Designing a helical minibinder against a Chloroflexota DUF6810 protein

The site on this DUF6810 domain-containing protein from Chloroflexota posed a problem of mixed chemistry. Aromatic rings lay among acidic and basic side chains, spread over strands, helix and glycine-rich loop, so a binder had to cover greasy surface without stranding nearby charges. All structures and binding effects here were computed, not measured, and may be mistaken.

The target sequence was: MRTLQTTALAIFAIASLVACNSTTKTGVEQDGQFPRITANLEKFTIEDFLSLGFKMAKDYDVEGLTAAQSAIYGFWKPLGDESVDYEIRFYASHDDAIENGIYFADEVTGDNALLSDKDVTWKEGTRDRRTSGFTQNGGGGSLAPKYADYIIYANVIVLCQGRDKNQSIERCGAIITALK

The starting 69-residue binder was: MDELEKQLQELLNDAGLTPEQKRQVHEAKSLYEDGEMGEAAQDFIFYLMKHFPEEKVAPLIEALENYIQ

Co-folded model of the target and the binder:
Amino acid sequence: MRTLQTTALAIFAIASLVACNSTTKTGVEQDGQFPRITANLEKFTIEDFLSLGFKMAKDYDVEGLTAAQSAIYGFWKPLGDESVDYEIRFYASHDDAIENGIYFADEVTGDNALLSDKDVTWKEGTRDRRTSGFTQNGGGGSLAPKYADYIIYANVIVLCQGRDKNQSIERCGAIITALK
Amino acid sequence: MDELEKQLQELLNDAGLTPEQKRQVHEAKSLYEDGEMGEAAQDFIFYLMKHFPEEKVAPLIEALENYIQ
């Protein structure tokens, strides 16, 4: 999490630049407060993400992921040096993502994430949504959720690796910002 | 020496690896030699994709993908 320099300027100096006692700034302020839901008519595709240098690791079978047209898992570097895990789910429209996608995204993100094939509604990718690593084989891996939160932007739902919701949202904002 | 073992050794010999990268590739090679690679191969592919330039590891990833088949 980026350290916010405290400002003498009140949080309403330009009406929307600062938070009361948390991190906010124009543009930079929005890194930690990127909107969770942004409605618009854009229609992103897998190719749009590949054009950013997204390294696709899997293209999931969306059978059972209601209304999703496709879903991919892979890696991208929001700051250019550290790869971050992402899952991106594509819908025909923003309304489809909202109406059909929130239940599934909530099921596998955050403190109450379901991490087992026995518990989840859509089983594809369940192992990929848990924290794990190659070096964990001999010492017992963490079975915590990989994704602390997600965003919905236009026709996509983006699950973003993070240690907490703030980091997940910041990383989601970074990849969406790179698309624009 | 088969292709996967060859590619693991060639990567280990690369002078550009960080100490952490060397440790991870050594671990993968050890698992392979002991017949314990199994499902760890897919996790290692993901590690390679995340931590190496594609051009450096493409042959190894291909060999691992063939091994998984």

The starting design had no reliably modelled binding mode. Each mutant was built on the best design so far, the baseline, and compared with it.

After A28R and D43N, the predicted affinity for the target was lower. The substitutions put a long cation on the binder's second helix and removed a charge from its third. Neither design docked convincingly, so contacts could not explain the drop.

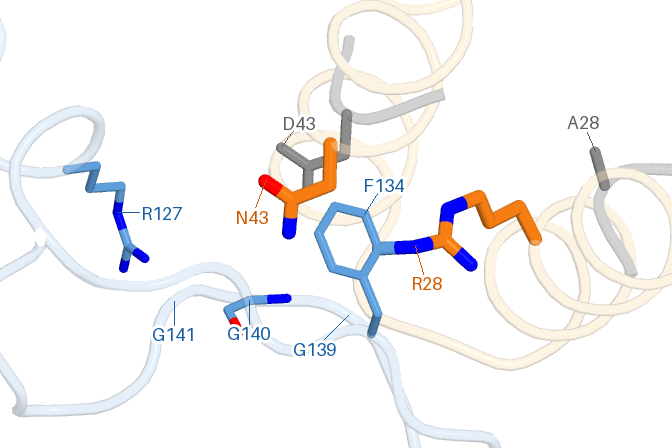
A28R and D43N near target Arg127 and Phe134, with old side chains in gray, new ones in orange and target residues in blue. Only one of the repeated predictions is pictured each time, with dashes for its possible hydrogen bonds; the text counts only contacts that most of the models share.

For predicted binding, E27D with F46M was essentially inconsequential. A shorter acid on the second helix and a flexible thioether on the third left the placement unresolved, and the starting design remained the baseline.

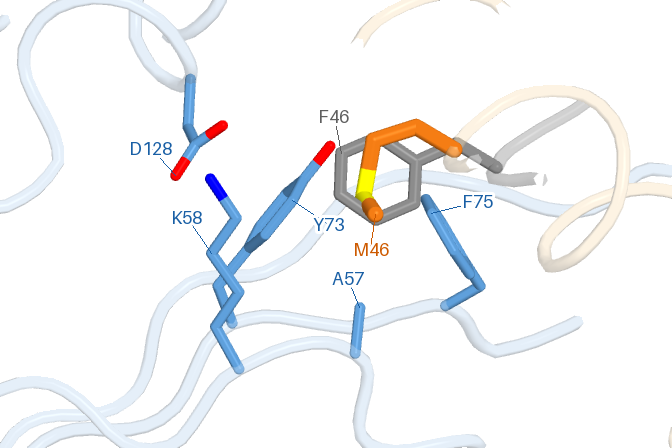
F46M with target Ala57, Lys58, Tyr73 and Phe75.

On the next prediction, Q24R, D34N, A40Q and F46L would make binding stronger. A defined complex appeared, with the binder's Leu46 against the target's strand residues Tyr73 and Phe75, and its Gln40 against the target's loop residue Phe134. Binder Arg24 grazed that ring, while Asn34 had no lasting partner. The third helix thus bridged two aromatic patches, although no single substitution could take the credit. This became the baseline.

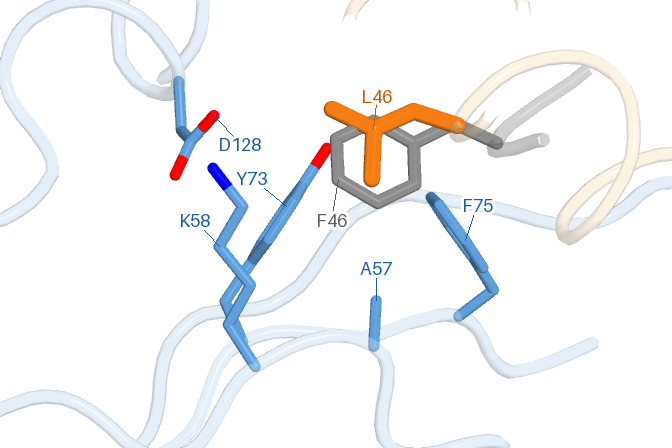
F46L with target Tyr73, Phe75 and neighboring residues.

After A28W and K50H, the predicted affinity was much lower. The binder no longer docked reliably. Its Ala28 had sat against target Phe134, perhaps leaving no room for an indole. Its Lys50 had lain along target Phe75 and Ser83, paired with Asp85 and hydrogen-bonded to Gln161. Histidine, shorter and mostly neutral, would struggle to do the same.

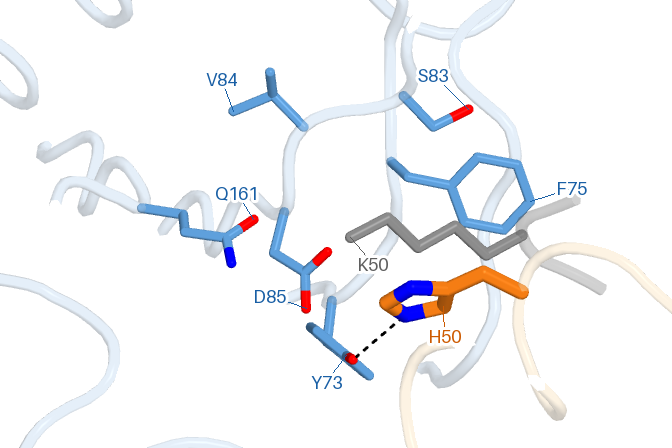
K50H with target Phe75, Ser83, Asp85 and Gln161.

For modelled binding, the combination of E27Q, Q40M, D43G and K50M was very harmful. The complex again became uncertain. The binder gave up the charges that had paired Asp43 with target Arg127 and Lys50 with target Asp85, and glycine may have weakened the helix. Binder Glu27 and Gln40, which had rested on target Thr135 and Phe134, changed too, so the blame could not be apportioned.

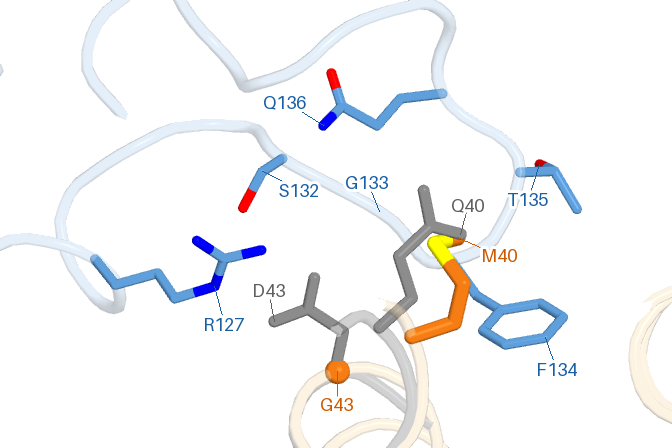
Q40M and D43G laid onto the earlier design's pose, near target Arg127 and Phe134.

K50A with F52L was predicted to make binding far weaker. No dependable placement survived. Binder Phe52, in a loop, had hydrogen-bonded to target Lys55 through backbone, which leucine could in principle also do. I suspected the removal of the binder's lysine more, though the phenyl ring may have supported the fold.

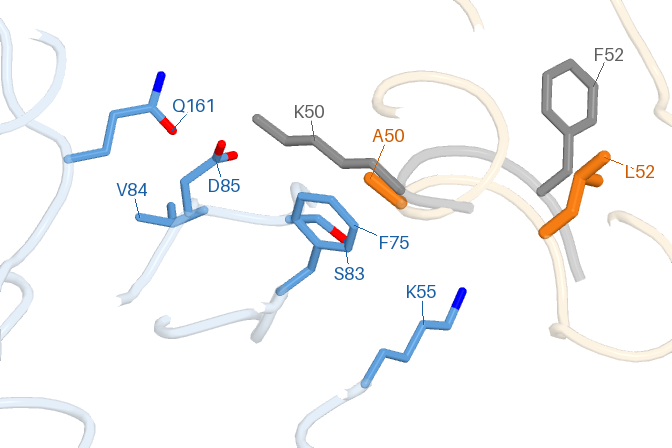
K50A and F52L laid onto the earlier design's pose, with target Lys55, Phe75 and Asp85.

After D43Q and E54D, the computed affinity was higher. Binder residue 43 exchanged its salt bridge with target Arg127 for packing against that residue. On the fourth helix, binder Asp54 paired with target Lys55, where the longer glutamate had found no stable partner. The Arg127 bridge from position 43 was evidently dispensable in this combination, and both substitutions were kept.

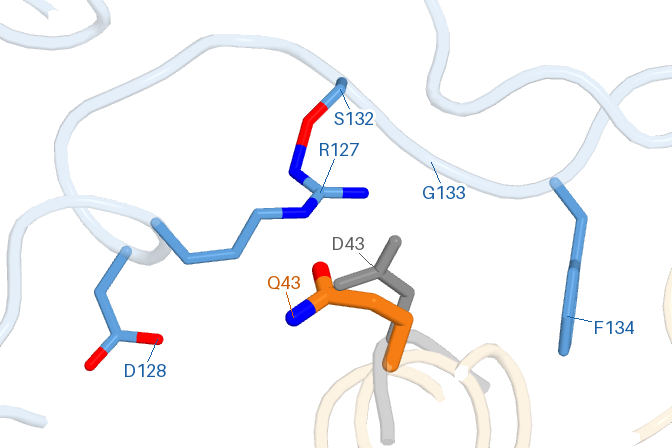
D43Q with target Arg127, Asp128 and Phe134.

For predicted binding, L46W with D54E was severely harmful. The binder lost its defined position. Its Leu46 had fitted against target Lys58, Tyr73 and Phe75, and its Asp54 had paired with target Lys55. Since an earlier baseline had docked with Glu54, the bulk of tryptophan seemed the likelier problem.

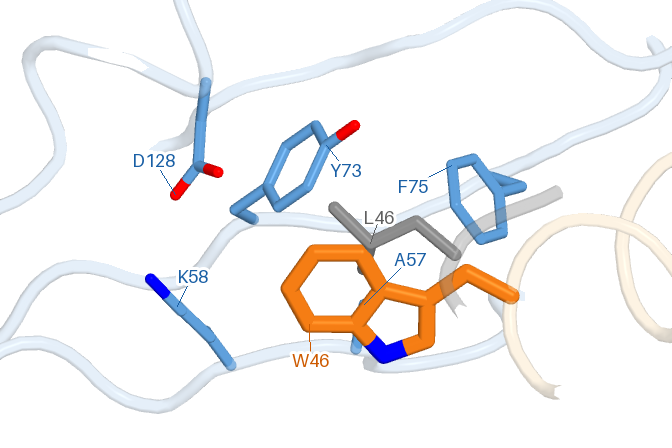
L46W with target Lys58, Tyr73 and Phe75.

On this prediction, L4V, H26Q, A28G and Q42E would strengthen binding. Binder Gln42 had only brushed target Lys58, whereas glutamate packed against it and formed a salt bridge, the most direct explanation. Binder residues 4 and 26 stayed off the interface, and Gly28, like alanine, just grazed target Phe134. Elsewhere, binder Arg24 hydrogen-bonded to the backbone of that phenylalanine, Tyr47 settled on its ring, and Gln43 hydrogen-bonded to target Asp128. All four substitutions were carried forward.

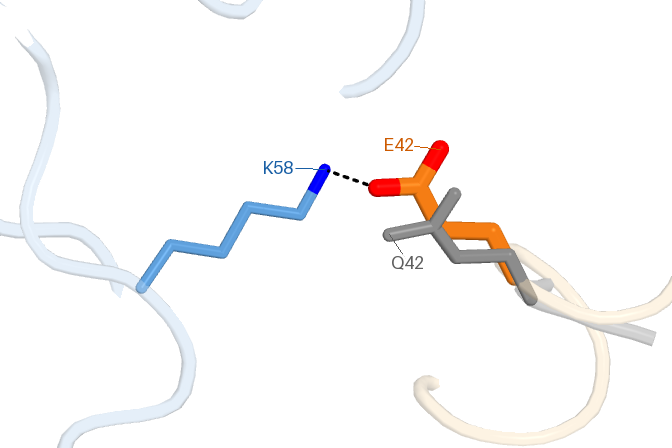
Q42E with target Lys58.

After R24L, E27M, S30Q and M49Q, the predicted affinity fell. Binder Leu24 lost arginine's hold on target Phe134, and Gln30 lost serine's light touch on target Gln136. Binder Gln49 kept the backbone hydrogen bond to target Lys55 but not methionine's packing on Lys55, Ala57 and Phe75, and binder Leu46 also left Phe75. New packing by binder Met27 on target Phe134, and Tyr47 on target Ser132, apparently did not compensate.

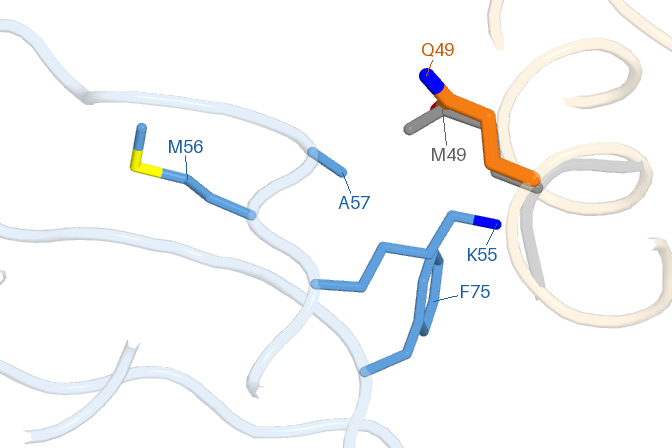
M49Q with target Lys55, Ala57 and Phe75.

For computed binding, E42D, Q43K and L46F together were very harmful. Binder Asp42 still paired with target Lys58 but no longer packed on it, and binder Phe46 kept leucine's partners while adding target Ala57. The clearest loss was at binder Lys43, which only skimmed the surface where glutamine had packed on target Arg127, Gly133 and Phe134 and bonded to Asp128. A cation beside the target's arginine may have been unwelcome. Binder Gln40 also slipped off target Phe134.

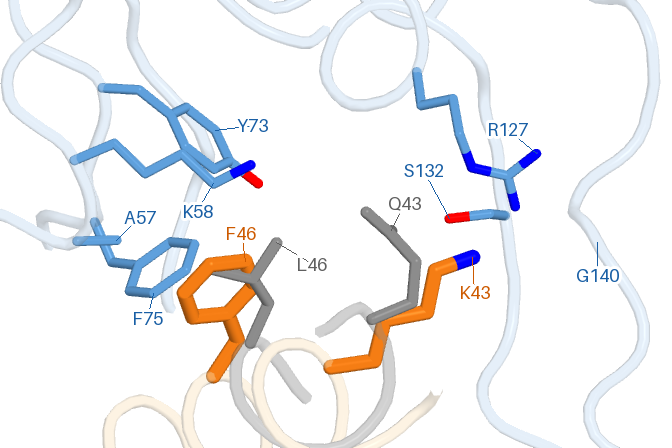
L46F and Q43K with target Tyr73, Phe75, Arg127 and Ser132.

N34Q, M49E, K50Y and D54T were predicted to make binding much weaker. The docking became unreliable. Binder Asn34 had been peripheral, but the other substitutions put an acid where Met49 had covered target Ala57 and Phe75, and removed the charges that had paired with target Asp85 and Lys55. Several supports on the target's strands probably went at once.

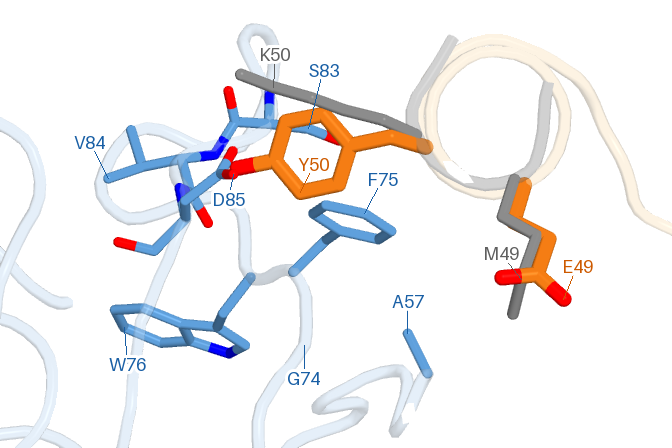
K50Y and M49E laid onto the earlier design's pose, with target Ala57, Phe75 and Asp85.

After Q40E, Q43D and L46D, the modelled affinity was far lower. Binder Asp43 regained the salt bridge to target Arg127, but Glu40 traded target Arg127 and Phe134 for Gly139. Binder Asp46 hydrogen-bonded to target Tyr73, yet placed a carboxylate against Phe75 and near Asp128. Desolvating a charge beside a like charge was probably costly.

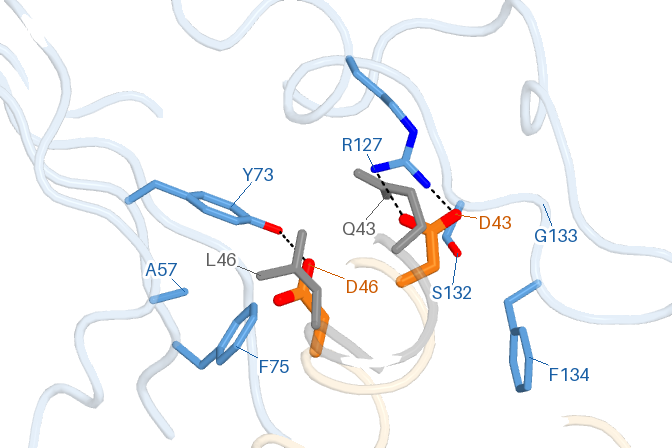
Q43D and L46D with target Tyr73, Phe75, Arg127 and Phe134.

For predicted binding, E39I, Q40R and L46Y were beneficial. Binder Tyr46 packed on target Ala57, Tyr73 and Phe75 and hydrogen-bonded to Lys58 and Asp128, a neutral hydroxyl suiting the charged rim of this greasy patch. Binder Ile39 rested on target Gly139, where glutamate had merely brushed Arg127. Binder Arg40 gave up glutamine's bond to target Arg127, packed on Phe134 and Gly138, and took over the Phe134 backbone bond from binder Arg24. Binder Glu42 now paired with target Arg127 as well, and Gln43 bonded to target Ser132. This became the baseline.

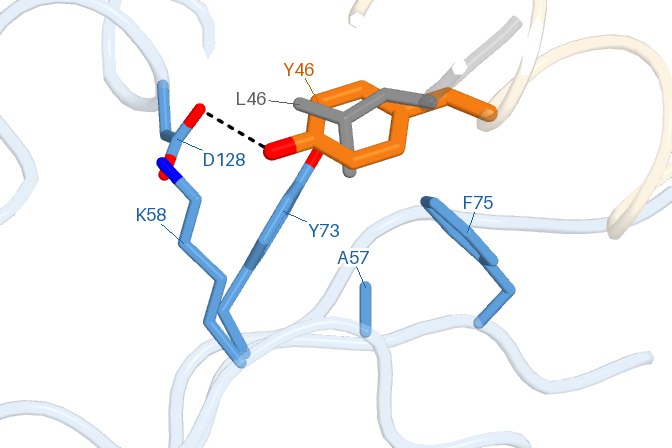
L46Y with target Ala57, Lys58, Tyr73, Phe75 and Asp128.

On this prediction, reverting two of those substitutions with R40Q and Y46L would weaken binding. Binder Gln40 bonded extensively to the target's loop backbone, but Leu46 could not replace tyrosine's hydrogen bonds, and Glu42 lost target Arg127. With Ile39 retained, the comparison supported the binder's Arg40 and Tyr46 as a pair without separating them.

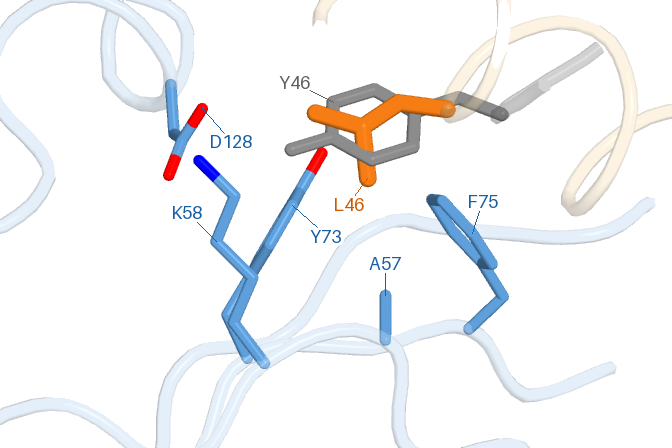
Y46L with target Lys58, Tyr73, Phe75 and Asp128.

After E5M, N13S and R24M, the predicted affinity was much lower. Binder residues 5 and 13, on the first helix, made no sustained target contact, and Met24 packed on target Phe134 as arginine had. The losses were indirect: binder Arg40, Glu42 and Gln43 let go of target Gly138, Arg127 and Ser132, respectively. The local contacts did not explain so large an effect.

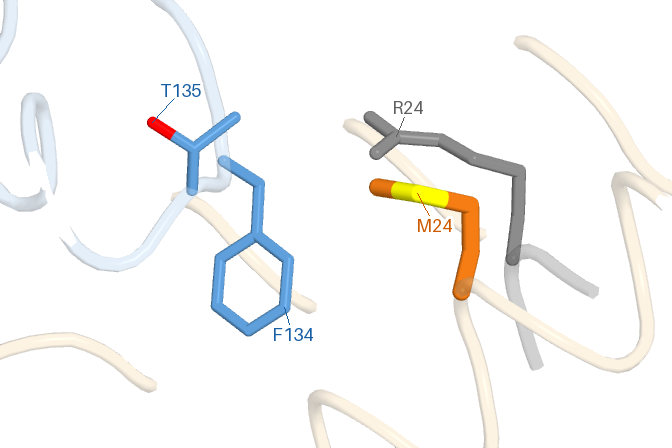
R24M with target Phe134 and Thr135.

For modelled binding, E42D, F44I, Y47R and D54V were very harmful. No trustworthy complex remained. Binder Phe44 and Tyr47 had both packed on target Phe134, Glu42 had spanned target Lys58 and Arg127, and Asp54 had paired with target Lys55. Removing both rings while shortening one acid and losing the other plausibly loosened the whole interface.

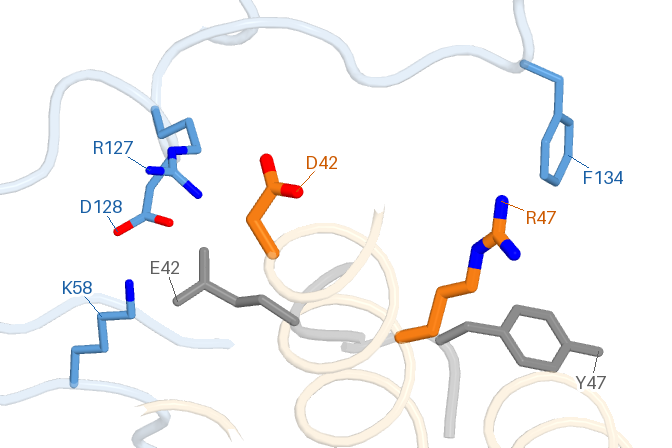
E42D and Y47R with target Lys58, Arg127 and Phe134.

R24K, E42Q and F44I were predicted to make binding far weaker. Binder Lys24 and Ile44 still met target Phe134, but neutral Gln42 lost the salt bridges to target Lys58 and Arg127. Binder Tyr46 also lost its bond to Lys58, and Gln43 left target Gly133 and Phe134. The acid seemed to help organize its neighbors, although it was never changed alone.

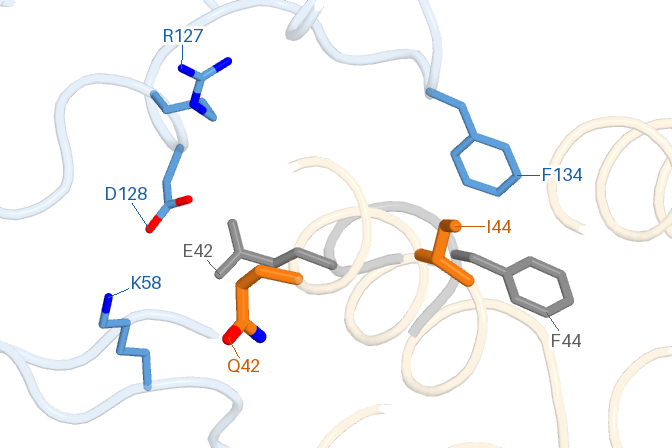
E42Q and F44I with target Lys58, Arg127 and Phe134.

The best design overall was the one that introduced E39I, Q40R and L46Y. It had a confidently modelled interface and far better predicted binding than the start.

Its sequence was: MDEVEKQLQELLNDAGLTPEQKRRVQEGKSLYENGEMGIRAEQFIYYLMKHFPDEKVAPLIEALENYIQ

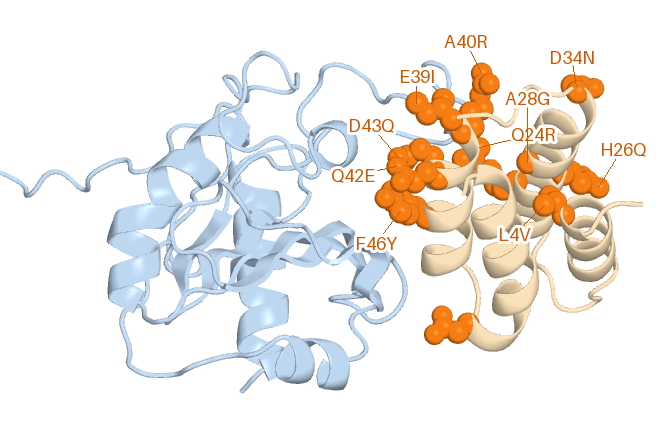
The final complex, with the target in pale blue, the binder in pale orange and side chains that differ from the start as orange spheres.

The predictions favored a binder whose third helix joined the target's two aromatic patches. At target Tyr73 and Phe75, they favored binder Tyr46, for its ring and polar tip, beside hydrophobic Met49. Around target Phe134, they favored aromatic Phe44 and Tyr47, long Arg24 and Arg40, neutral Gln43 and a small residue at 28, with binder Glu27, Leu31 and Ile39 also packing on the loop. The preferred charge pairs were binder Glu42 with target Lys58 and Arg127, binder Lys50 with target Asp85, and binder Asp54 with target Lys55.

Every mutant that replaced the binder's Lys50 lost its defined placement. The predictions also disfavored mutants with tryptophan, phenylalanine or aspartate at binder position 46, bulk at 28, lysine at 43, a polar residue at 49, or a shortened or neutralized acid at 42. Because substitutions always came in groups, each of these preferences remained an inference.